# Fitting a nanobody to purine nucleoside phosphorylase

This site on purine nucleoside phosphorylase posed a mixed chemical problem. A helix set small alanines among charged side chains, an exposed strand offered backbone hydrogen bonds, and the surrounding loops carried both acidic and hydrophobic residues. A binder had to cover the nonpolar patches without leaving buried polar groups unpaired.

Target sequence: MLPAFAKWAGPSWPGVSAFCSERAGGVSQAPYAGMNLGIHVGDDPSAVAENRARLRTQLPADPCWLDQVHGTEVFDADASSEAQQSTLVNDSVSVWHPPRADAAITQTPGRVLAILTADCLPVVIVDEAATIIGAAHAGWRGLVGGVLESTLTRMAQATGASSSWKAWIGPAIGPQAFEVGADVRDAFLADDAGNDACFVPRLDVPGKWWADLPELAARRLRRAGVAQVELSGRCTVSEPSRYFSYRRDGTTGRIATLAWLNA

Starting nanobody: QVQLVESGGGLVQPGGSLRLSCAASGSISAFDYVGWYRQAPGEQRESVASMSTSGYTHYADSVKGRFTISRDNAKNTVALQMNSLKPEDTAVYYCHAVTLVTRAMVVYWGQGTQVTVSS

Here is the predicted structure of the unmutated complex.
Amino acid sequence: MLPAFAKWAGPSWPGVSAFCSERAGGVSQAPYAGMNLGIHVGDDPSAVAENRARLRTQLPADPCWLDQVHGTEVFDADASSEAQQSTLVNDSVSVWHPPRADAAITQTPGRVLAILTADCLPVVIVDEAATIIGAAHAGWRGLVGGVLESTLTRMAQATGASSSWKAWIGPAIGPQAFEVGADVRDAFLADDAGNDACFVPRLDVPGKWWADLPELAARRLRRAGVAQVELSGRCTVSEPSRYFSYRRDGTTGRIATLAWLNA
Amino acid sequence: QVQLVESGGGLVQPGGSLRLSCAASGSISAFDYVGWYRQAPGEQRESVASMSTSGYTHYADSVKGRFTISRDNAKNTVALQMNSLKPEDTAVYYCHAVTLVTRAMVVYWGQGTQVTVSS
Repeated sequence: MLPAFAKWAGPSWPGVSAFCSERAGGVSQAPYAGMNLGIHVGDDPSAVAENRARLRTQLPADPCWLDQVHGTEVFDADASSEAQQSTLVNDSVSVWHPPRADAAITQTPGRVLAILTADCLPVVIVDEAATIIGAAHAGWRGLVGGVLESTLTRMAQATGASSSWKAWIGPAIGPQAFEVGADVRDAFLADDAGNDACFVPRLDVPGKWWADLPELAARRLRRAGVAQVELSGRCTVSEPSRYFSYRRDGTTGRIATLAWLNA
Repeated sequence: QVQLVESGGGLVQPGGSLRLSCAASGSISAFDYVGWYRQAPGEQRESVASMSTSGYTHYADSVKGRFTISRDNAKNTVALQMNSLKPEDTAVYYCHAVTLVTRAMVVYWGQGTQVTVSS
């Protein structure tokens, strides 16, 4: 059985519900054991459907699942078009595709945003008054490419005002486990020389660094004007009983960060 | 070709009961989700009840405690028992089924059956 979602990592923000699921429970078999929520990773689609049905019992609505591509596109869940999400086969049958994006926003209470991960950062952003919420998938490419800034820009445009923002960074690959090469490090240093503090050289492996991806994201959020940035402090690699990790296991499942404005 | 056919609609007084049934031309156990939607005139189609293959159910808040979804895999049917009906329940009721595939969902709809609750 699934653990109660009150035990899952999440911020304690008035007017907001957000949490990151765990791998325990569900019906998926190795290498996706157990609560795999990703349909794009090679698992049995019926196992994912069952896992999602179990998750749904704890949510106010069906999640707005995305087709994440490590880009910077932001989906407005309030302005979604049926033409973007479905293809009619005939009057009785349609095929529904998740929108291609790496972030989503909504001002609608009870509308559930969802970010699938297995090491990449899930980031939840809300204004202080809890009138708009955003969720973003930030792997290193999307992060350095500006997915978090794009999410904030779209949130500010939707509210028509400057806001005091809060952000929560969910379970992701930690600095003790995220080995990167020069291509990643150089990209972040070209963006901000101060990012050097987030990279520790591997003494016994030339040309490799340990990267603090959560702190790289926190620095970008602060630079973009987010006053409060909270980190879960959870590493997906070091907690294999709780989280799927691509870096640790290769072919594996996905956890989800789920977020919505309370009604 | 999968077809869903609803039956059991009709006119009923407030406080009454109806049982809707949906017959599938293929095996109903092959779908990942089955359920019922409804649409009142001038309104968008809304979810009423759904059930997963393992029997996890969801109900709209407006029908909780009054409606019960069930299925019979041997007869290939999905049913909706509707008790304590209210005028607000007046709508066309659609059976639906869903199969997940890689990166998409295939959604099947019935033709609908009218339920009218009036005194």

Initially, the nanobody's CDR1 and CDR2 loops lay against the helix, while the end of CDR3 and framework Trp109 paired with the target backbone from Ser92 to Trp96. Numbering is sequential along each chain. All structures and outcomes here reflect a computational prediction, not a laboratory measurement. Each candidate was built from and compared with the baseline, the best design at that point.

## 1. Ser52→Thr

Ser52→Thr in CDR2 was predicted to destabilize the complex and was dropped. Threonine kept the hydrogen bond to target Glu50 and added packing against it, so the contacts did not explain the setback.

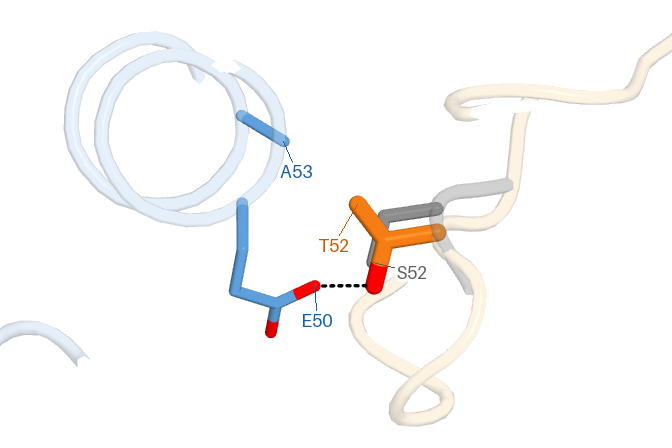
Ser52→Thr, with the old side chain in gray, the new one in orange, and target Glu50 and Ala53 in blue. Each close-up shows one of several predicted models, with close polar atoms joined by dashes; the text goes by what most predictions agree on, which may be fewer bonds.

## 2. Val101→Phe and Ala104→Met

Together, Val101→Phe and Ala104→Met in CDR3 lowered predicted stability, and neither was kept. Phe101 only grazed target Ile39, while Met104 touched target Val95 as well as His97. The extra bulk may have fitted poorly, though neither substitution could be blamed alone.

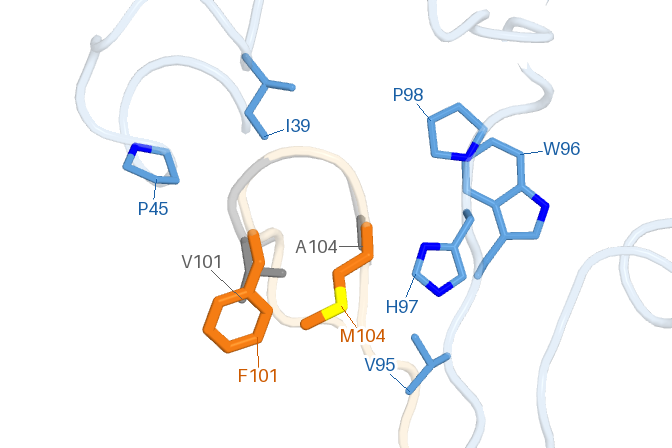
Val101→Phe and Ala104→Met with target Ile39, Pro45 and Val95 through Pro98.

## 3. Tyr56→Trp

The complex was predicted to be less stable with Tyr56→Trp in CDR2, so tyrosine stayed. The indole left target Glu50 and reached Met1 and Leu2. New hydrogen bonds formed elsewhere, but binder Asp32 and Tyr33 lost theirs to the helix, suggesting that the larger ring disturbed CDR1.

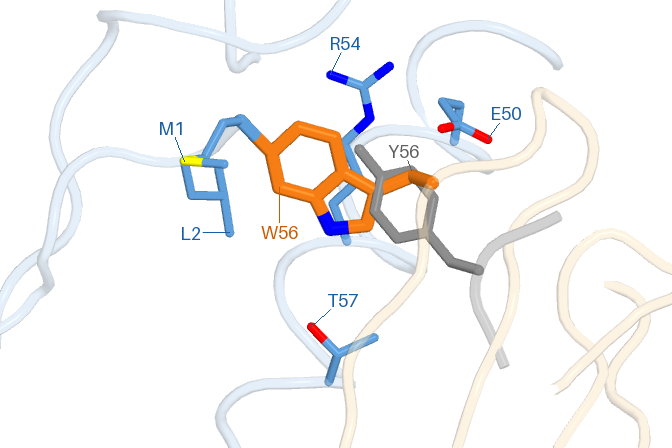
Tyr56→Trp with target Met1, Leu2, Glu50 and Arg54.

## 4. Asp32→Thr

Asp32→Thr in CDR1 was predicted to destabilize the complex severely and was discarded. Aspartate had hydrogen-bonded to target Ser46 and rested against Ala49. The candidate could not be placed reliably, so a role for the carboxylate in anchoring the helix's start remained an inference.

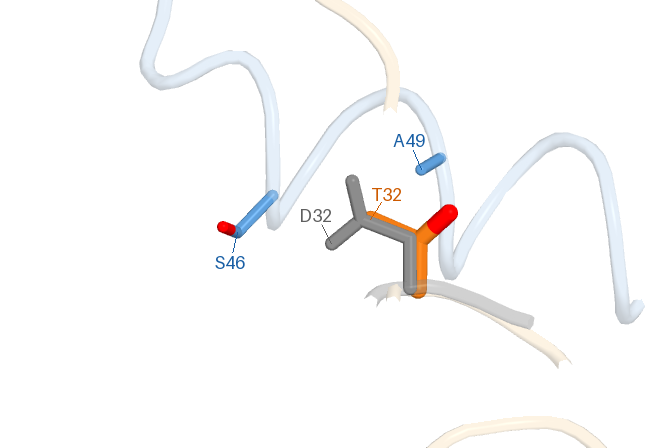
Asp32→Thr beside target Ser46 and Ala49.

## 5. Met105→Lys

Met105→Lys in CDR3 was predicted to stabilize the complex and entered the baseline. Lysine preserved the backbone hydrogen bond and packing with target Trp96 and added a salt bridge to Glu82. Its hydrocarbon stem probably stood in for methionine while its amine supplied a complementary charge.

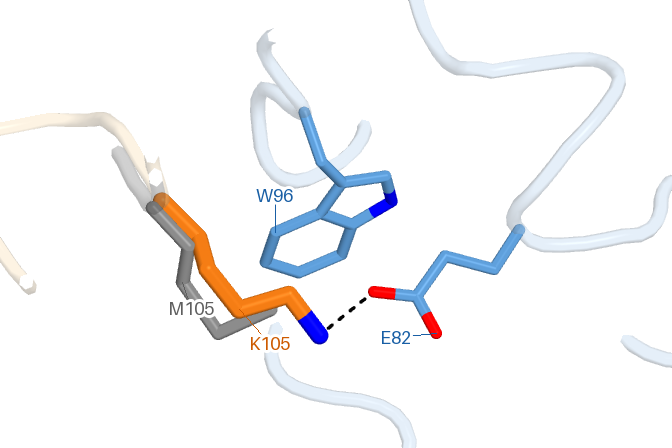
Met105→Lys with target Glu82 and Trp96.

## 6. Leu100→Asn

Predicted stability fell sharply with Leu100→Asn in CDR3, and leucine was retained. It had nestled against target Ile39 and Ala49, a nonpolar patch that would likely offer an amide little in return for shedding water. No dependable binding geometry emerged for asparagine.

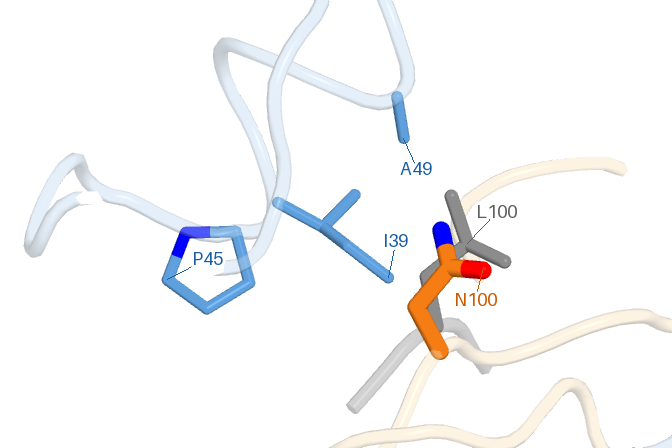
Leu100→Asn near target Ile39, Pro45 and Ala49.

## 7. Ser54→Arg and Tyr56→Ser

The CDR2 pair Ser54→Arg and Tyr56→Ser stabilized the modelled complex, and both were carried forward. Binder Arg54 lay across target Val27, Ala47 and Glu50, forming a salt bridge to Asp44 and a hydrogen bond to Ser46. Binder Ser56 took over the hydrogen bond to Glu50 that Ser54 had made. The roles looked complementary, but their contributions were not separated.

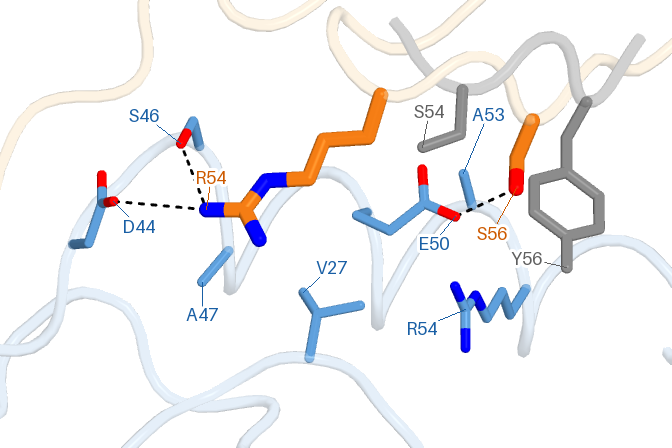
Ser54→Arg and Tyr56→Ser with target Val27, Asp44, Ser46, Ala47 and Glu50.

## 8. Leu100→Tyr

Leu100→Tyr was computed to destabilize the complex, leaving the baseline unchanged. Tyrosine still met target Ile39 and Ala49, so no lost contact accounted for the result. Perhaps the patch suited a branched aliphatic group better than a flat phenol.

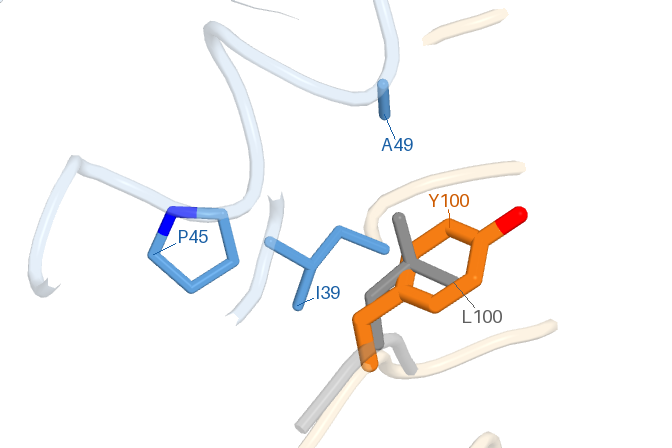
Leu100→Tyr near target Ile39, Pro45 and Ala49.

## 9. Ala104→Gly

With Ala104→Gly, predicted stability rose, and glycine joined the baseline. Both residues merely brushed target Trp96, His97 and Pro98, so the contacts offered no clear reason. Glycine may have eased the CDR3 backbone into the neighboring strand pairing.

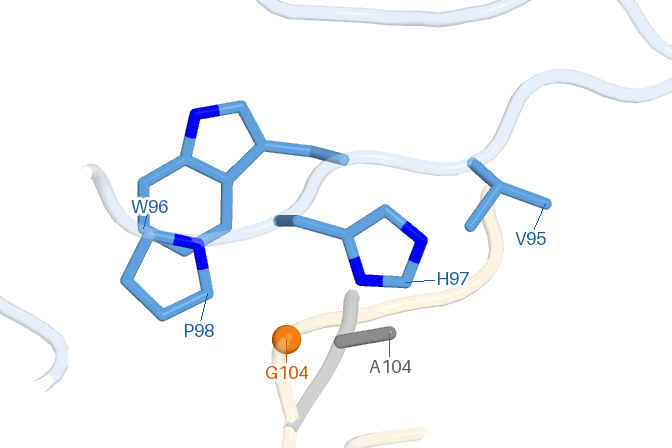
Ala104→Gly alongside target Val95 through Pro98.

## 10. Arg103→Gly

Arg103→Gly in CDR3 was predicted to destabilize the complex and was set aside. The backbone hydrogen bond to target His97 survived, but the salt bridge to Asp67 disappeared, as did a close approach to like-charged target Arg100. The cost could have come from the lost side chain or from the flexibility of consecutive glycines.

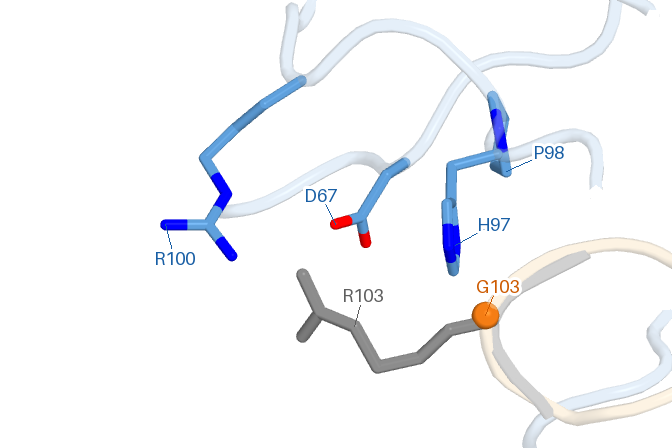
Arg103→Gly with target Asp67, His97, Pro98 and Arg100.

## 11. Leu100→Tyr and Arg103→Gly

Combining Leu100→Tyr with Arg103→Gly greatly destabilized the predicted complex, and the baseline held. The bridge to target Asp67 was again absent, and binder Thr102 lost touch with target His40. Each substitution had been unfavorable alone, and new contacts between binder Tyr33 and target Ala53 evidently did not compensate.

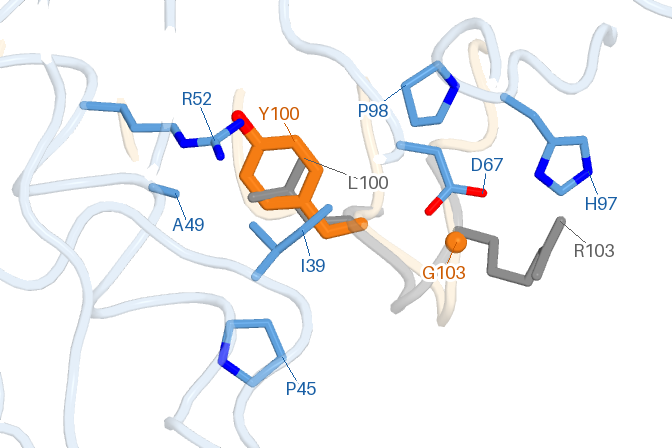
Leu100→Tyr and Arg103→Gly with target Ile39, Ala49, Asp67 and His97.

## 12. Lys105→Pro and Val107→Asn

A large predicted destabilization followed Lys105→Pro and Val107→Asn in CDR3, so both were rejected. These positions had paired with the backbone of target Trp96 and Ser94. Proline lacks both a backbone NH and a charge for target Glu82, making it a plausible culprit, but it was not tested alone and the candidate's placement was uncertain.

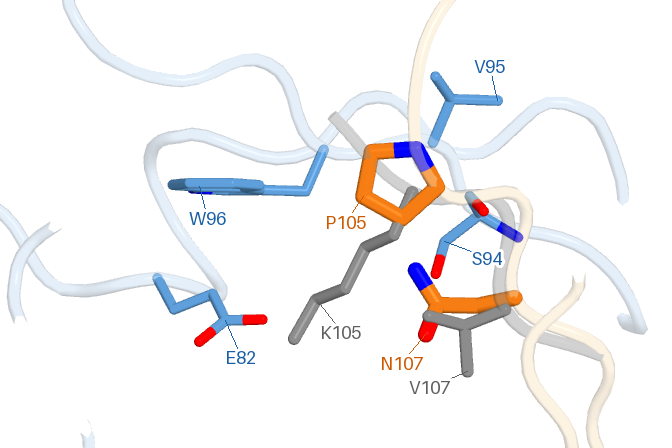
Lys105→Pro and Val107→Asn laid onto the earlier design's pose, with target Glu82, Ser94 and Trp96.

## 13. Val107→Ile

Val107→Ile left predicted stability essentially unchanged, and valine stayed. The main-chain hydrogen bond with target Ser94 persisted, as one would expect when exchanging two β-branched residues that both suit strands.

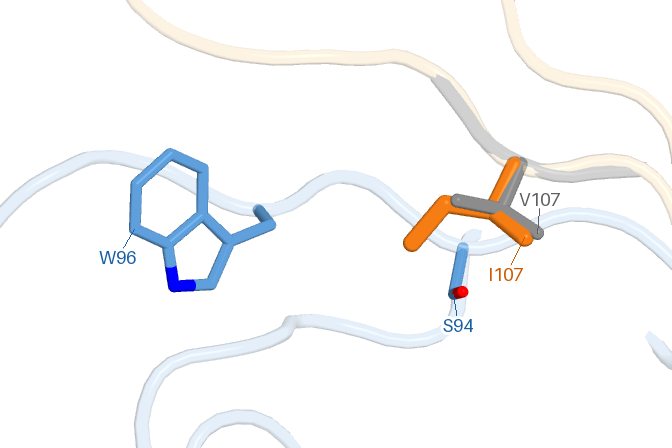
Val107→Ile beside target Ser94 and Trp96.

## 14. Arg103→Ser and Val107→Ile

Arg103→Ser with Val107→Ile was predicted to be about neutral and was not adopted. Ile107 maintained the strand pairing, while Ser103 lost the bonds to target Asp67 and His97. The salt bridge therefore seemed dispensable, which made flexibility the likelier explanation for glycine's earlier cost.

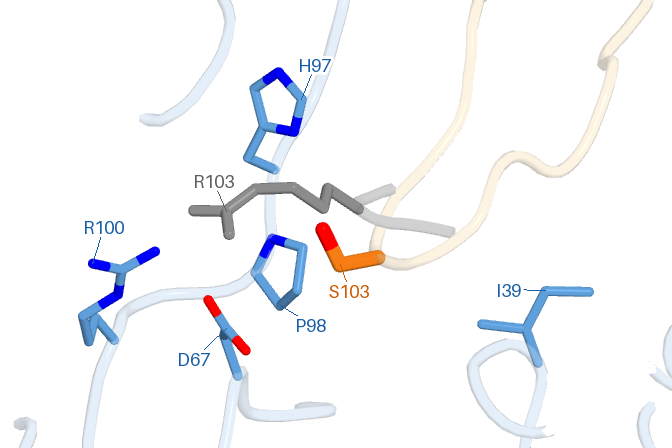
Arg103→Ser with target Ile39, Asp67, His97 and Arg100.

## 15. Lys105→Met

The reversion Lys105→Met was predicted to destabilize the complex strongly, so lysine remained. Methionine could not form the salt bridge to target Glu82, and no trustworthy arrangement was found. Since the starting design had accommodated methionine, the intervening substitutions may have increased reliance on that charge.

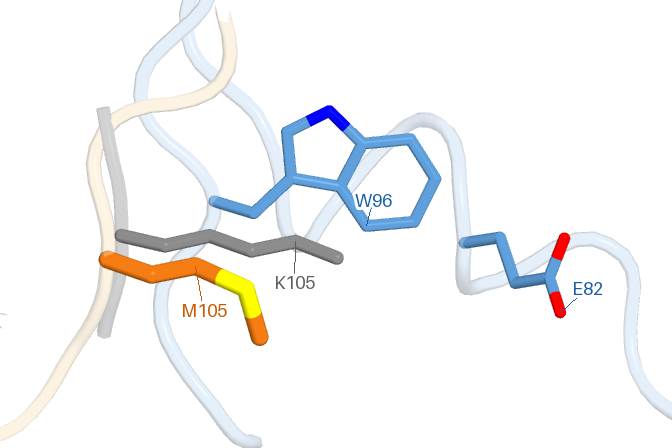
Lys105→Met with target Glu82 and Trp96.

## 16. Ser52→Thr and His58→Asn

In CDR2, Ser52→Thr and His58→Asn were together predicted to stabilize the complex, giving a new baseline. Thr52 again hydrogen-bonded to and leaned against target Glu50. Asn58 stayed against target Arg56 but traded histidine's hydrogen bond there for one to the Ala53 backbone, while binder Tyr33 released target Ala49. Threonine alone had been unfavorable earlier, so either asparagine drove the gain or the altered surroundings suited threonine.

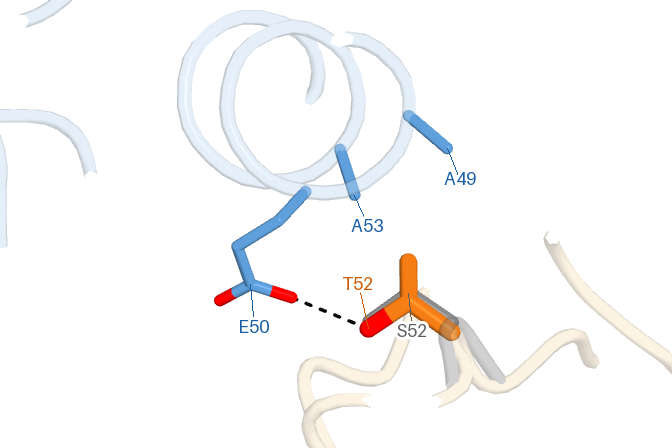
Ser52→Thr beside target Glu50 and Ala53.

## 17. Arg54→Leu and Ser56→Lys

Arg54→Leu and Ser56→Lys made the modelled complex far less stable and were discarded. Leucine still touched target Val27 and Glu50 but lost the polar links to Asp44 and Ser46. Lys56 gave up the Glu50 hydrogen bond and lay against target Ala53 and Arg54, where like charges may have repelled. Either substitution could have contributed.

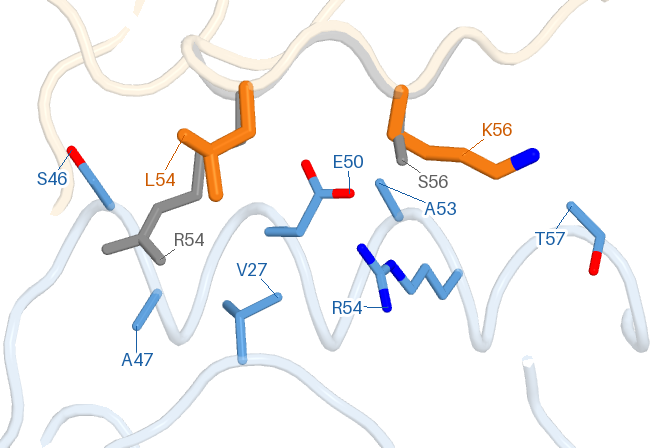
Arg54→Leu and Ser56→Lys with target Val27, Ser46, Glu50, Ala53 and Arg54.

## The resulting design

Candidate 16 was the best overall, with a confidently modelled interface and far greater predicted stability than the start. It carried Ser52→Thr, Ser54→Arg, Tyr56→Ser, His58→Asn, Ala104→Gly and Met105→Lys.

Final sequence: QVQLVESGGGLVQPGGSLRLSCAASGSISAFDYVGWYRQAPGEQRESVASMTTRGSTNYADSVKGRFTISRDNAKNTVALQMNSLKPEDTAVYYCHAVTLVTRGKVVYWGQGTQVTVSS

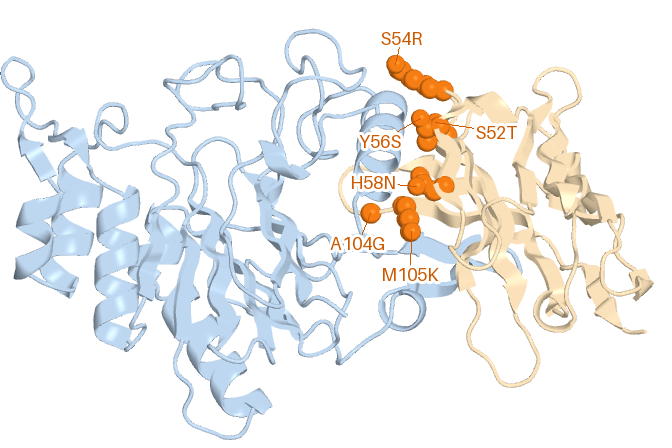
The final complex, with the target in pale blue, the binder in pale orange and side chains that differ from the start as orange spheres.

## What this target wanted from a binder

Around the helix, the predictions favored aspartate at binder position 32, arginine at 54 reaching target Asp44, small hydroxyl residues at 52 and 56 beside target Glu50, and asparagine at 58. The CDR2 gains came in pairs, so individual credit remained uncertain.

In CDR3, they favored leucine at 100 on the nonpolar patch, glycine at 104, and lysine at 105 facing target Glu82, with backbone pairing running through binder positions 105, 107 and 109. Valine or isoleucine served at 107, and arginine or serine at 103.

They disfavored threonine at 32, tryptophan at 56, asparagine or tyrosine at 100, glycine at 103, and designs that gave up the charge at 105 or the polar contacts of 54 and 56.